User: The target is a transposase InsH N-terminal domain-containing protein from Pseudomonadota.

Target sequence: MRHPLVRLSGVMPWARFDEAFDRFYRPVGRPAKLTRLMVALHYLKHVYDVSDEEVVERWVENAYWQYFSGFES

Starting minibinder: MKKKDLLKKLKKEIPEFVKKSPKDKFDSDEIGDFFYSLVSKIEKFTDDPDEAIKMKLILLIPLIKEIHKKIKANQ

Co-folded model of the target and the binder:
């Protein structure tokens, strides 16, 4: 866990975020991966100051962005 | 209180929380508890789920940013 995004991912309370965004309206069957992906992409777009299209293009090519989003290989 | 004023007030709590956390020891439970304190105040402000989701995101991004900065500063 050396890359800053990997270290950041390790301390984030992803389950708490998932509960906070879905607790009122989605009590059943909602994958936590959707919430984490939404939060991560919003953050990466903000920090790197890129368009919606560019954030997706970079995400596809960046393993650290995928890992932060919960999409490890 | 207007939504904009509440968000400004809650955003000010974020640097104070991150400053109080140990430099090299973030605990995900402590971060989660802090975020839930913000969520509680948002949920008292509005019953509209779309508004609440947007407000939660508006606060979550700077929270993650402050934590990310502190992680980078610790080498």

Advisor: Every structure and every change in binding discussed here is a computed prediction, not a measurement.

User: What happens with Pro49 to Met and Lys65 to Val in the binder?

Advisor: This design comes out behind the start in the prediction. Originally, Pro49 rests against the target's Tyr25, and Lys65 grazes its Tyr43 and His46. The altered binder cannot be placed reliably, so its contacts are unknown and neither substitution can be singled out. The start remains the working design.

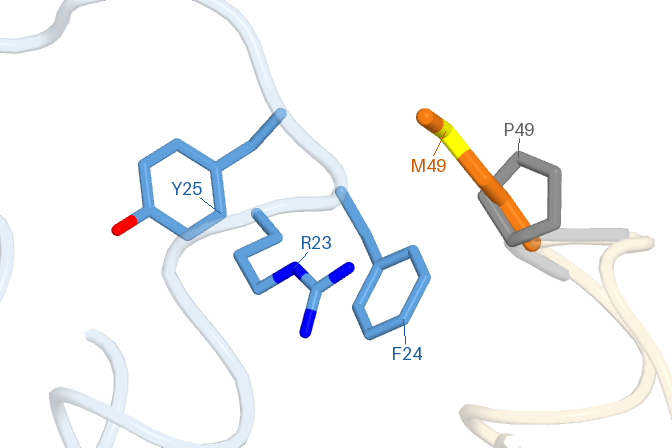
Binder Pro49 to Met beside target Arg23, Phe24 and Tyr25, with the old side chain gray, the new one orange and the target's residues blue. Throughout, dashed lines are the polar contacts of just the one model drawn; only those that persist from model to model count as bonds in the text.

User: What about Lys65 to Ile with His68 to Phe?

Advisor: That pair falls far behind in the prediction. The binder's His68 nestles against target Leu5, Leu8 and Tyr43 and hydrogen bonds to the tyrosine. Phenylalanine offers a ring but cannot make that bond. This may contribute, though the new complex is too uncertain to show it.

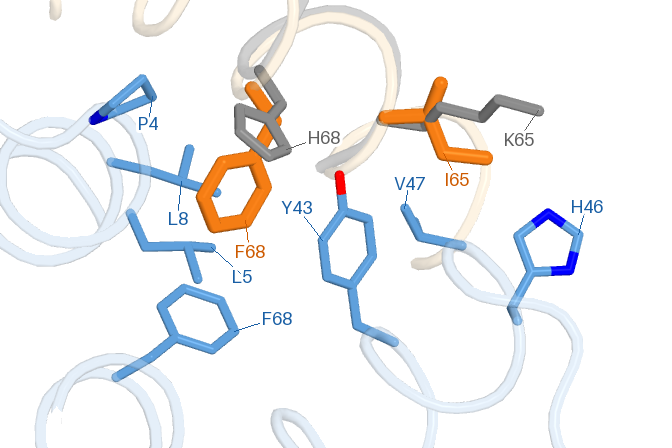
Binder His68 to Phe and Lys65 to Ile, overlaid on the earlier pose near target Leu5, Leu8, Tyr43 and His46.

User: And His68 to Phe alone?

Advisor: It comes out behind the working design, though less severely than the pair, and again has no dependable placement. Histidine's polar ring seems to suit the spot beside target Tyr43, and isoleucine at binder position 65 apparently adds to the pair's loss.

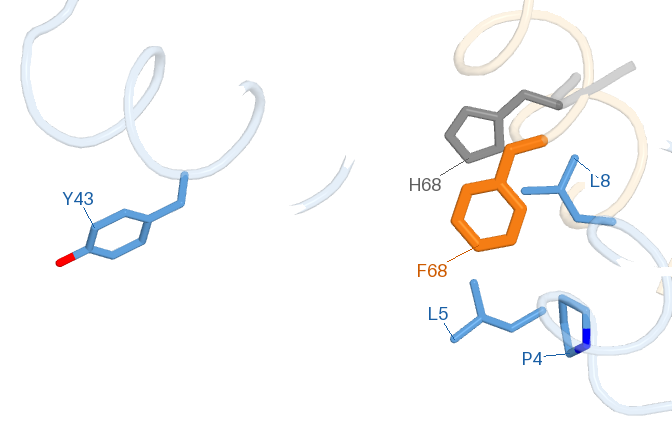
Binder His68 to Phe among target Pro4, Leu5, Leu8 and Tyr43.

User: How do Asp29 to Asn and Lys56 to Ser fare?

Advisor: The prediction puts them behind. Asp29 only brushes target Arg16, whereas Lys56 lies along target Phe21 and hydrogen bonds to the backbone of Ala20. Serine may be too short to reach that backbone, but the binder's position is uncertain and either substitution could be responsible.

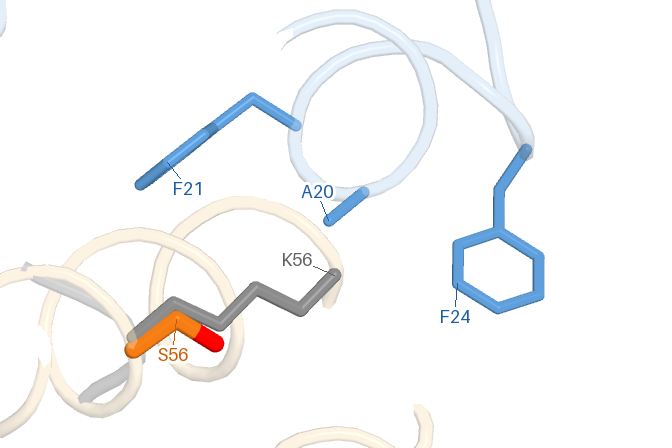
Binder Lys56 to Ser, overlaid on the earlier pose near target Ala20, Phe21 and Phe24.

User: What do Gly32 to Arg and Ile53 to Leu do?

Advisor: They leave the design far behind in the prediction. Gly32 sits close to target Pro13 and Arg16, so arginine there could bring crowding and charge repulsion. Leucine could also alter the fit that Ile53 has against target Phe21. Without a trustworthy structure, both ideas are conjecture.

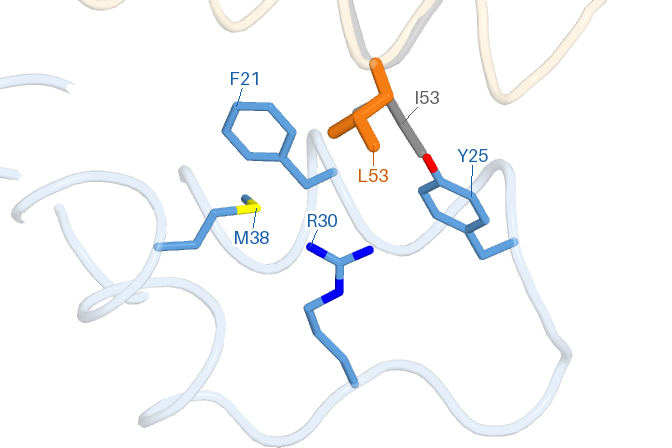
Binder Ile53 to Leu near target Phe21, Tyr25, Arg30 and Met38.

User: How about Ile53 to Phe with Ile64 to Met?

Advisor: This one comes out ahead in the prediction and becomes the working design. Phe53 keeps the contact with target Phe21 and also reaches Met38. Met64 stays against target Met12 and Tyr43, trading Leu8 for Val39 and Phe68. The binder's Ile31, Phe35 and Leu57 gain contacts too. A broader ring and a longer, flexible chain plausibly fill this hydrophobic surface better, though their contributions cannot be separated.

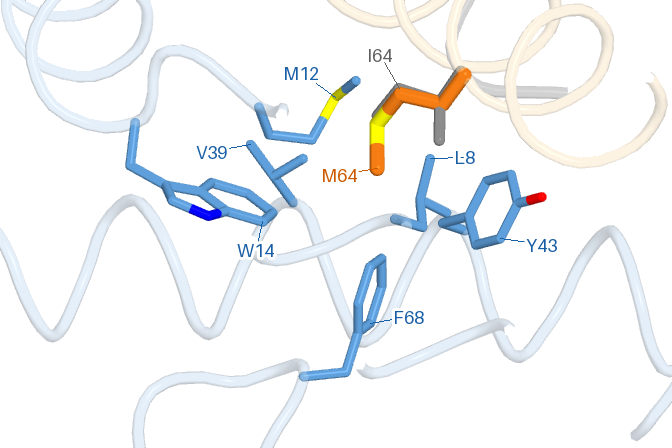
Binder Ile64 to Met among target Leu8, Met12, Val39, Tyr43 and Phe68.

User: What follows from Ile31 to Leu and Ile71 to Leu?

Advisor: The design drops behind in the prediction. Leu71 preserves the contacts with target Arg7 and Leu8, while Leu31 holds target Met12 and Pro13 but loses Val11. The binder's Ser28 and Pro49 also lose contacts. Branching appears to matter even when size and hydrophobicity stay alike.

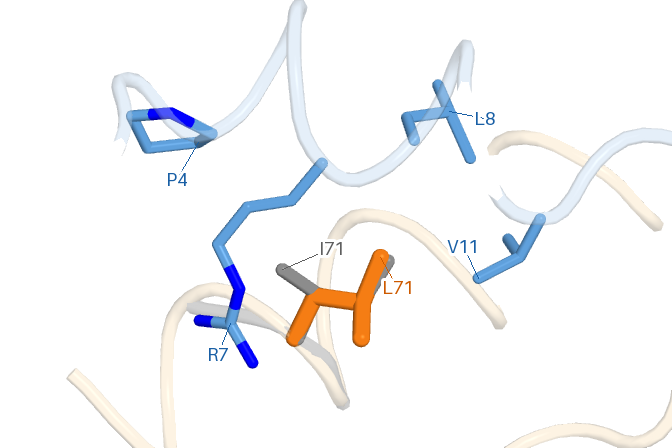
Binder Ile71 to Leu beside target Pro4, Arg7, Leu8 and Val11.

User: And Leu57 to Gly with Leu60 to Ile?

Advisor: In the prediction, it lands behind. Leu57 presses against target Phe21, Met38 and His42, whereas glycine merely skims Phe21. Ile60 retains leucine's target partners, Phe17, Phe21 and Val39. The glycine is the likelier cause, since it removes a side chain and tends to loosen a helix.

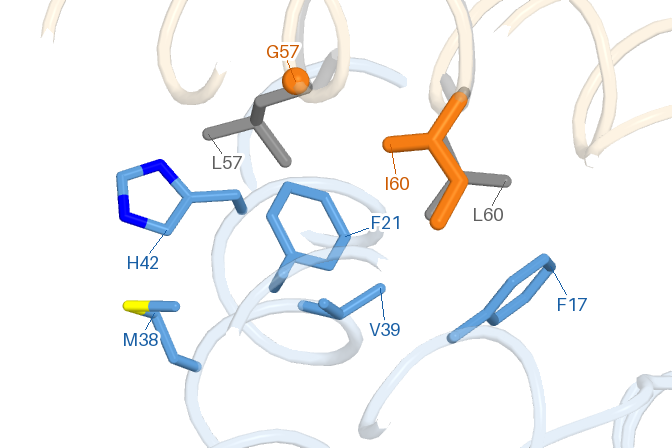
Binder Leu57 to Gly and Leu60 to Ile against target Phe17, Phe21, Met38, Val39 and His42.

User: What does Asp33 to Asn do?

Advisor: It comes out about level in the prediction and is not carried forward. The salt bridge to target Arg16 becomes a hydrogen bond, suggesting that a neutral polar partner serves about as well as a charged one here.

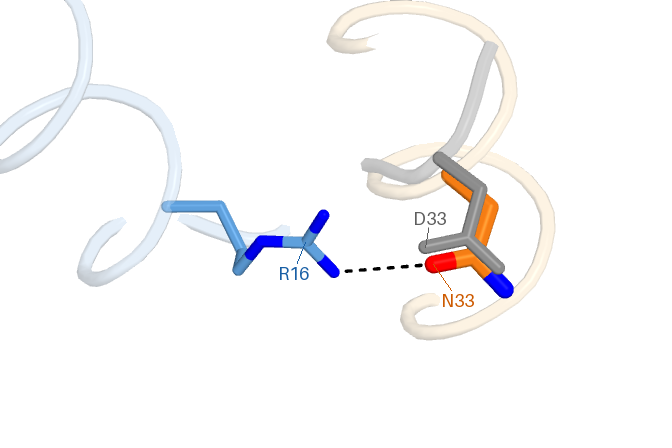
Binder Asp33 to Asn next to target Arg16.

User: What about Met64 to Glu and Ile71 to Gln?

Advisor: The prediction places this design far behind. Of methionine's target partners, Glu64 keeps only Met12, and Gln71 leaves target Arg7 and Leu8 for Val11. The binder shifts as a whole, and its Lys11 forms salt bridges with target Asp52 and Glu53. Burying a charge among hydrophobic residues is costly, which may drive the rearrangement.

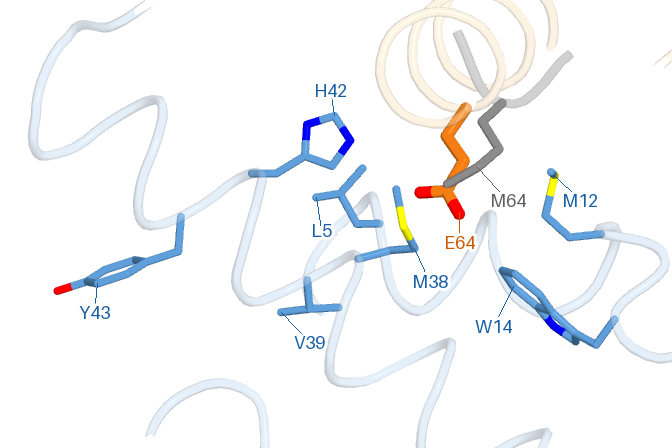
Binder Met64 to Glu near target Met12, Trp14, Val39 and Tyr43.

User: How does Lys9 to Ile fare?

Advisor: It moves ahead in the prediction and joins the working design. Neither residue at this position, in the binder's first helix, makes lasting contact with the target, so the contacts do not explain the gain.

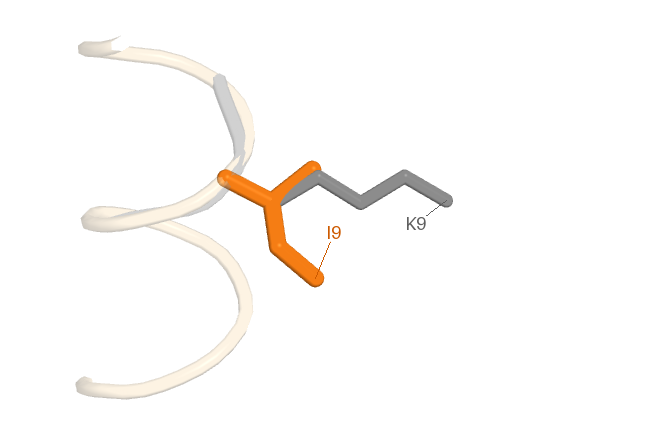
Binder Lys9 to Ile, with no target residue close enough to draw.

User: And Asp29 to Asn with Glu43 to Lys?

Advisor: Together they come out ahead in the prediction, and both are kept. Position 29 still just brushes target Arg16. Lys43 gives up glutamate's salt bridge with target Arg23 and its contact with Phe24, while the binder's distant Gln75 picks up target Met1 and Arg2. These contacts offer no clear explanation, but that salt bridge seems dispensable.

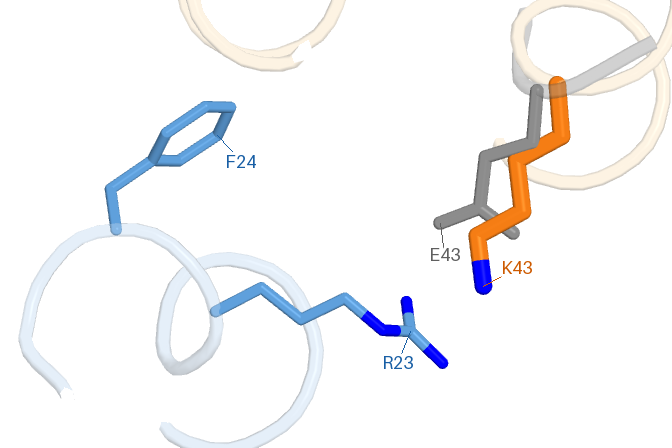
Binder Glu43 to Lys near target Arg23 and Phe24.

User: What happens with Asp24 to Asn and Lys65 to His?

Advisor: The prediction puts this pair ahead, making it the working design. Loop position 24 has no stable target contact either way. Where lysine grazes target Tyr43 and His46, His65 settles against Tyr43 and Val47. The binder's Phe53 also gains target Arg23, and its Met64 gains target Trp14. A snugger fit of the histidine ring is plausible, though Asn24 may contribute.

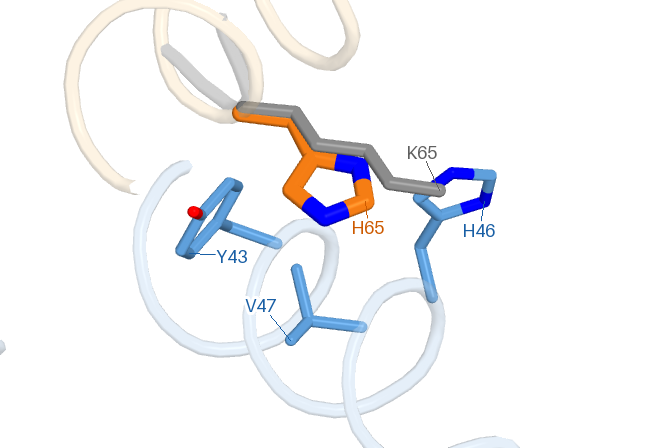
Binder Lys65 to His beside target Tyr43, His46 and Val47.

User: How about Ile31 to Lys and Ile61 to Gln?

Advisor: That design ends up far behind in the prediction. Ile31 covers target Val11, Met12 and Pro13, and Ile61 lies against target His42, Tyr43 and His46. Polar replacements probably suit these patches poorly, but no reliable arrangement emerges to confirm it.

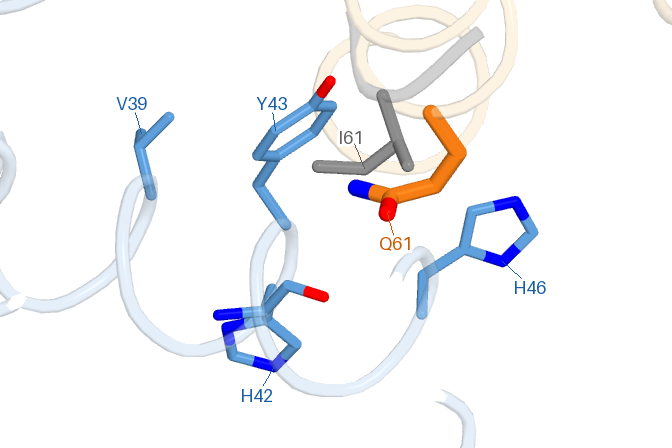
Binder Ile61 to Gln, overlaid on the earlier pose near target Val39, His42, Tyr43 and His46.

User: And Ile31 to Thr with Lys72 to Glu?

Advisor: It also comes out far behind. The smaller, more polar Thr31 keeps target Pro13 but loses Val11 and Met12, while Glu72 meets target Pro4 as lysine does. Lost hydrophobic coverage is a likely reason, although the charge reversal could matter too.

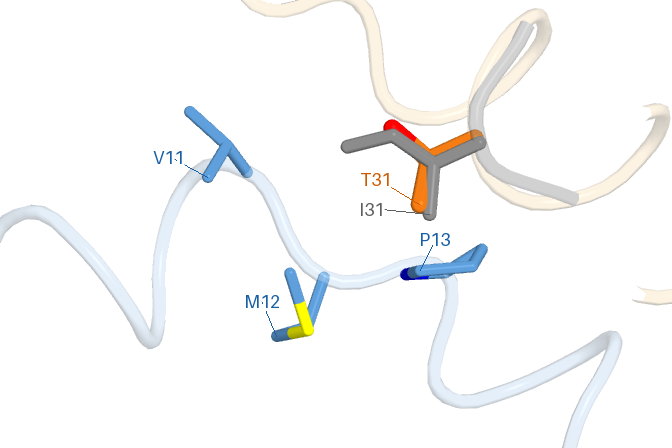
Binder Ile31 to Thr beside target Val11, Met12 and Pro13.

User: What do Asp33 to Gln and His68 to Trp give?

Advisor: A design far behind in the prediction. Its placement is too uncertain to tell what replaces Asp33's salt bridge to target Arg16 or His68's hydrogen bond to target Tyr43. Since binder position 33 tolerates asparagine and position 68 does poorly with phenylalanine, the bulky tryptophan is the stronger suspect.

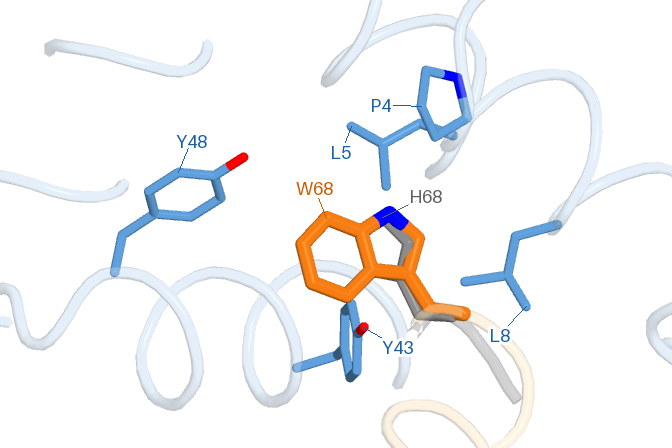
Binder His68 to Trp among target Leu5, Leu8, Tyr43 and Tyr48.

User: What about Phe53 to Ala and Gln75 to Glu?

Advisor: These fall far behind in the prediction. Phe53 spans target Phe21, Arg23 and Met38, whereas alanine hardly reaches Phe21. At the binder's tip, Glu75 loses only glancing contacts with target Pro4 and Arg7, so removing the ring probably costs more.

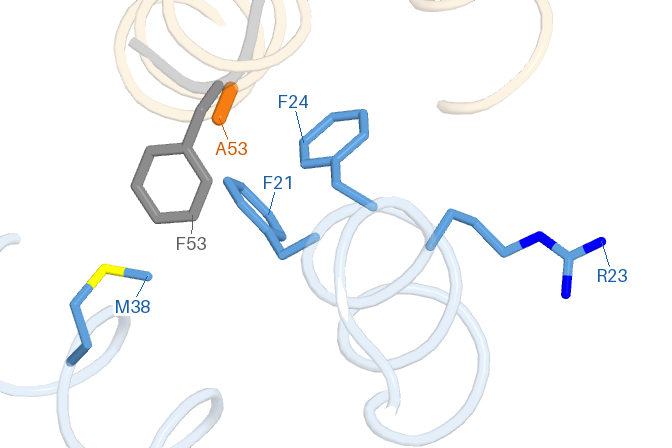
Binder Phe53 to Ala near target Phe21, Arg23, Phe24 and Met38.

User: How do Lys56 to Ser and Ile67 to Thr fare?

Advisor: The prediction has them far behind. Ser56 touches target Phe21 and Phe24 but lacks lysine's hydrogen bond to the Ala20 backbone. Thr67 still meets target Leu8 and Met12, now bringing a hydroxyl to a greasy patch. The binder's Asp50 also loses its salt bridge with target Arg23. Either substitution could contribute.

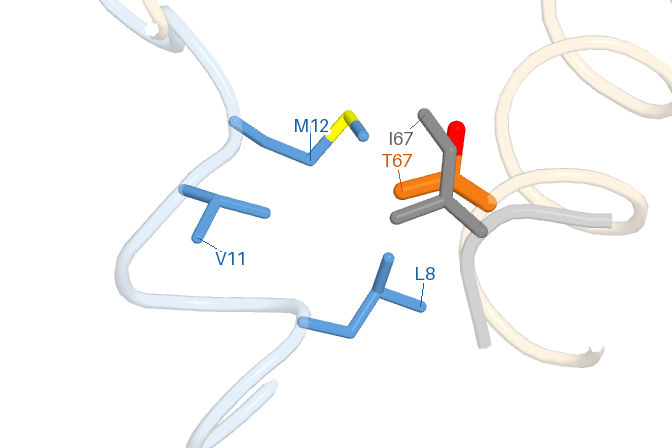
Binder Ile67 to Thr beside target Leu8, Val11 and Met12.

User: And Leu57 to Asn with Leu60 to Met?

Advisor: This design comes out far behind in the prediction. Asn57 only skims target Val39 and His42, giving up leucine's close fit against Phe21, Met38 and His42. Met60 keeps target Phe17 and Val39 but trades Phe21 for Trp14. Both positions thus let go of target Phe21, which may explain the drop.

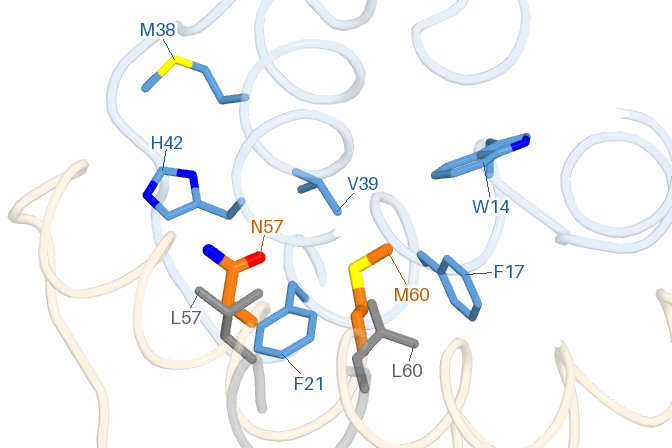
Binder Leu57 to Asn and Leu60 to Met among target Trp14, Phe17, Phe21, Met38, Val39 and His42.

User: Which design is best overall?

Advisor: It is the working design carrying Lys9 to Ile, Asp24 to Asn, Asp29 to Asn, Glu43 to Lys, Ile53 to Phe, Ile64 to Met and Lys65 to His. It comes out far ahead of the start, with a confidently predicted interface.

Final sequence: MKKKDLLKILKKEIPEFVKKSPKNKFDSNEIGDFFYSLVSKIKKFTDDPDEAFKMKLILLIPLMHEIHKKIKANQ

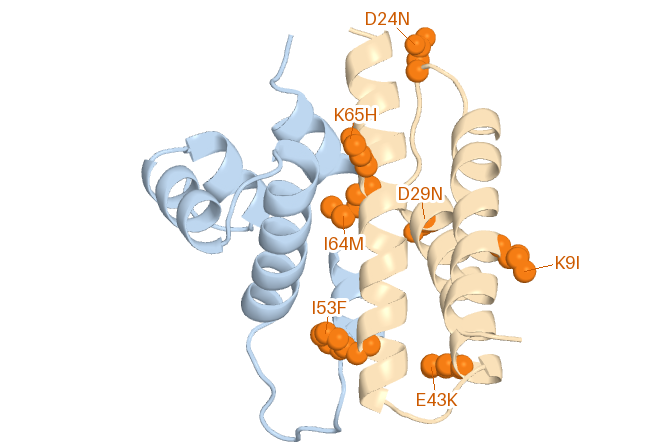
The whole final complex, with the target pale blue, the binder pale orange and side chains that differ from the start as orange spheres.

User: What does this target want from a binder?

Advisor: The predictions favor a broad hydrophobic face, mostly on the binder's third helix. That means an aromatic ring at 53 and leucines at 57 and 60 around target Phe21, isoleucine at 61 against target His42 and Tyr43, methionine at 64 reaching target Met12, Val39 and Phe68, and isoleucines at 67 and 71 over target Leu8. On the binder's second helix, Ile31 covers target Val11 through Pro13, while Phe35 and Tyr36 add aromatic contacts whose importance is untested.

Around that face, they favor binder histidines at 65 and 68 beside target Tyr43, a lysine at 56 that reaches the target backbone, and aspartate or asparagine at 33 for target Arg16. Away from the interface, they prefer isoleucine to lysine at binder position 9.

Most of these preferences are inferred from paired substitutions. With that caution, the predictions argue against shrinking binder positions 53, 56 or 57, putting polar or charged side chains at 31, 57, 61, 64, 67 or 71, crowding position 32, or replacing His68 with a larger, more hydrophobic ring.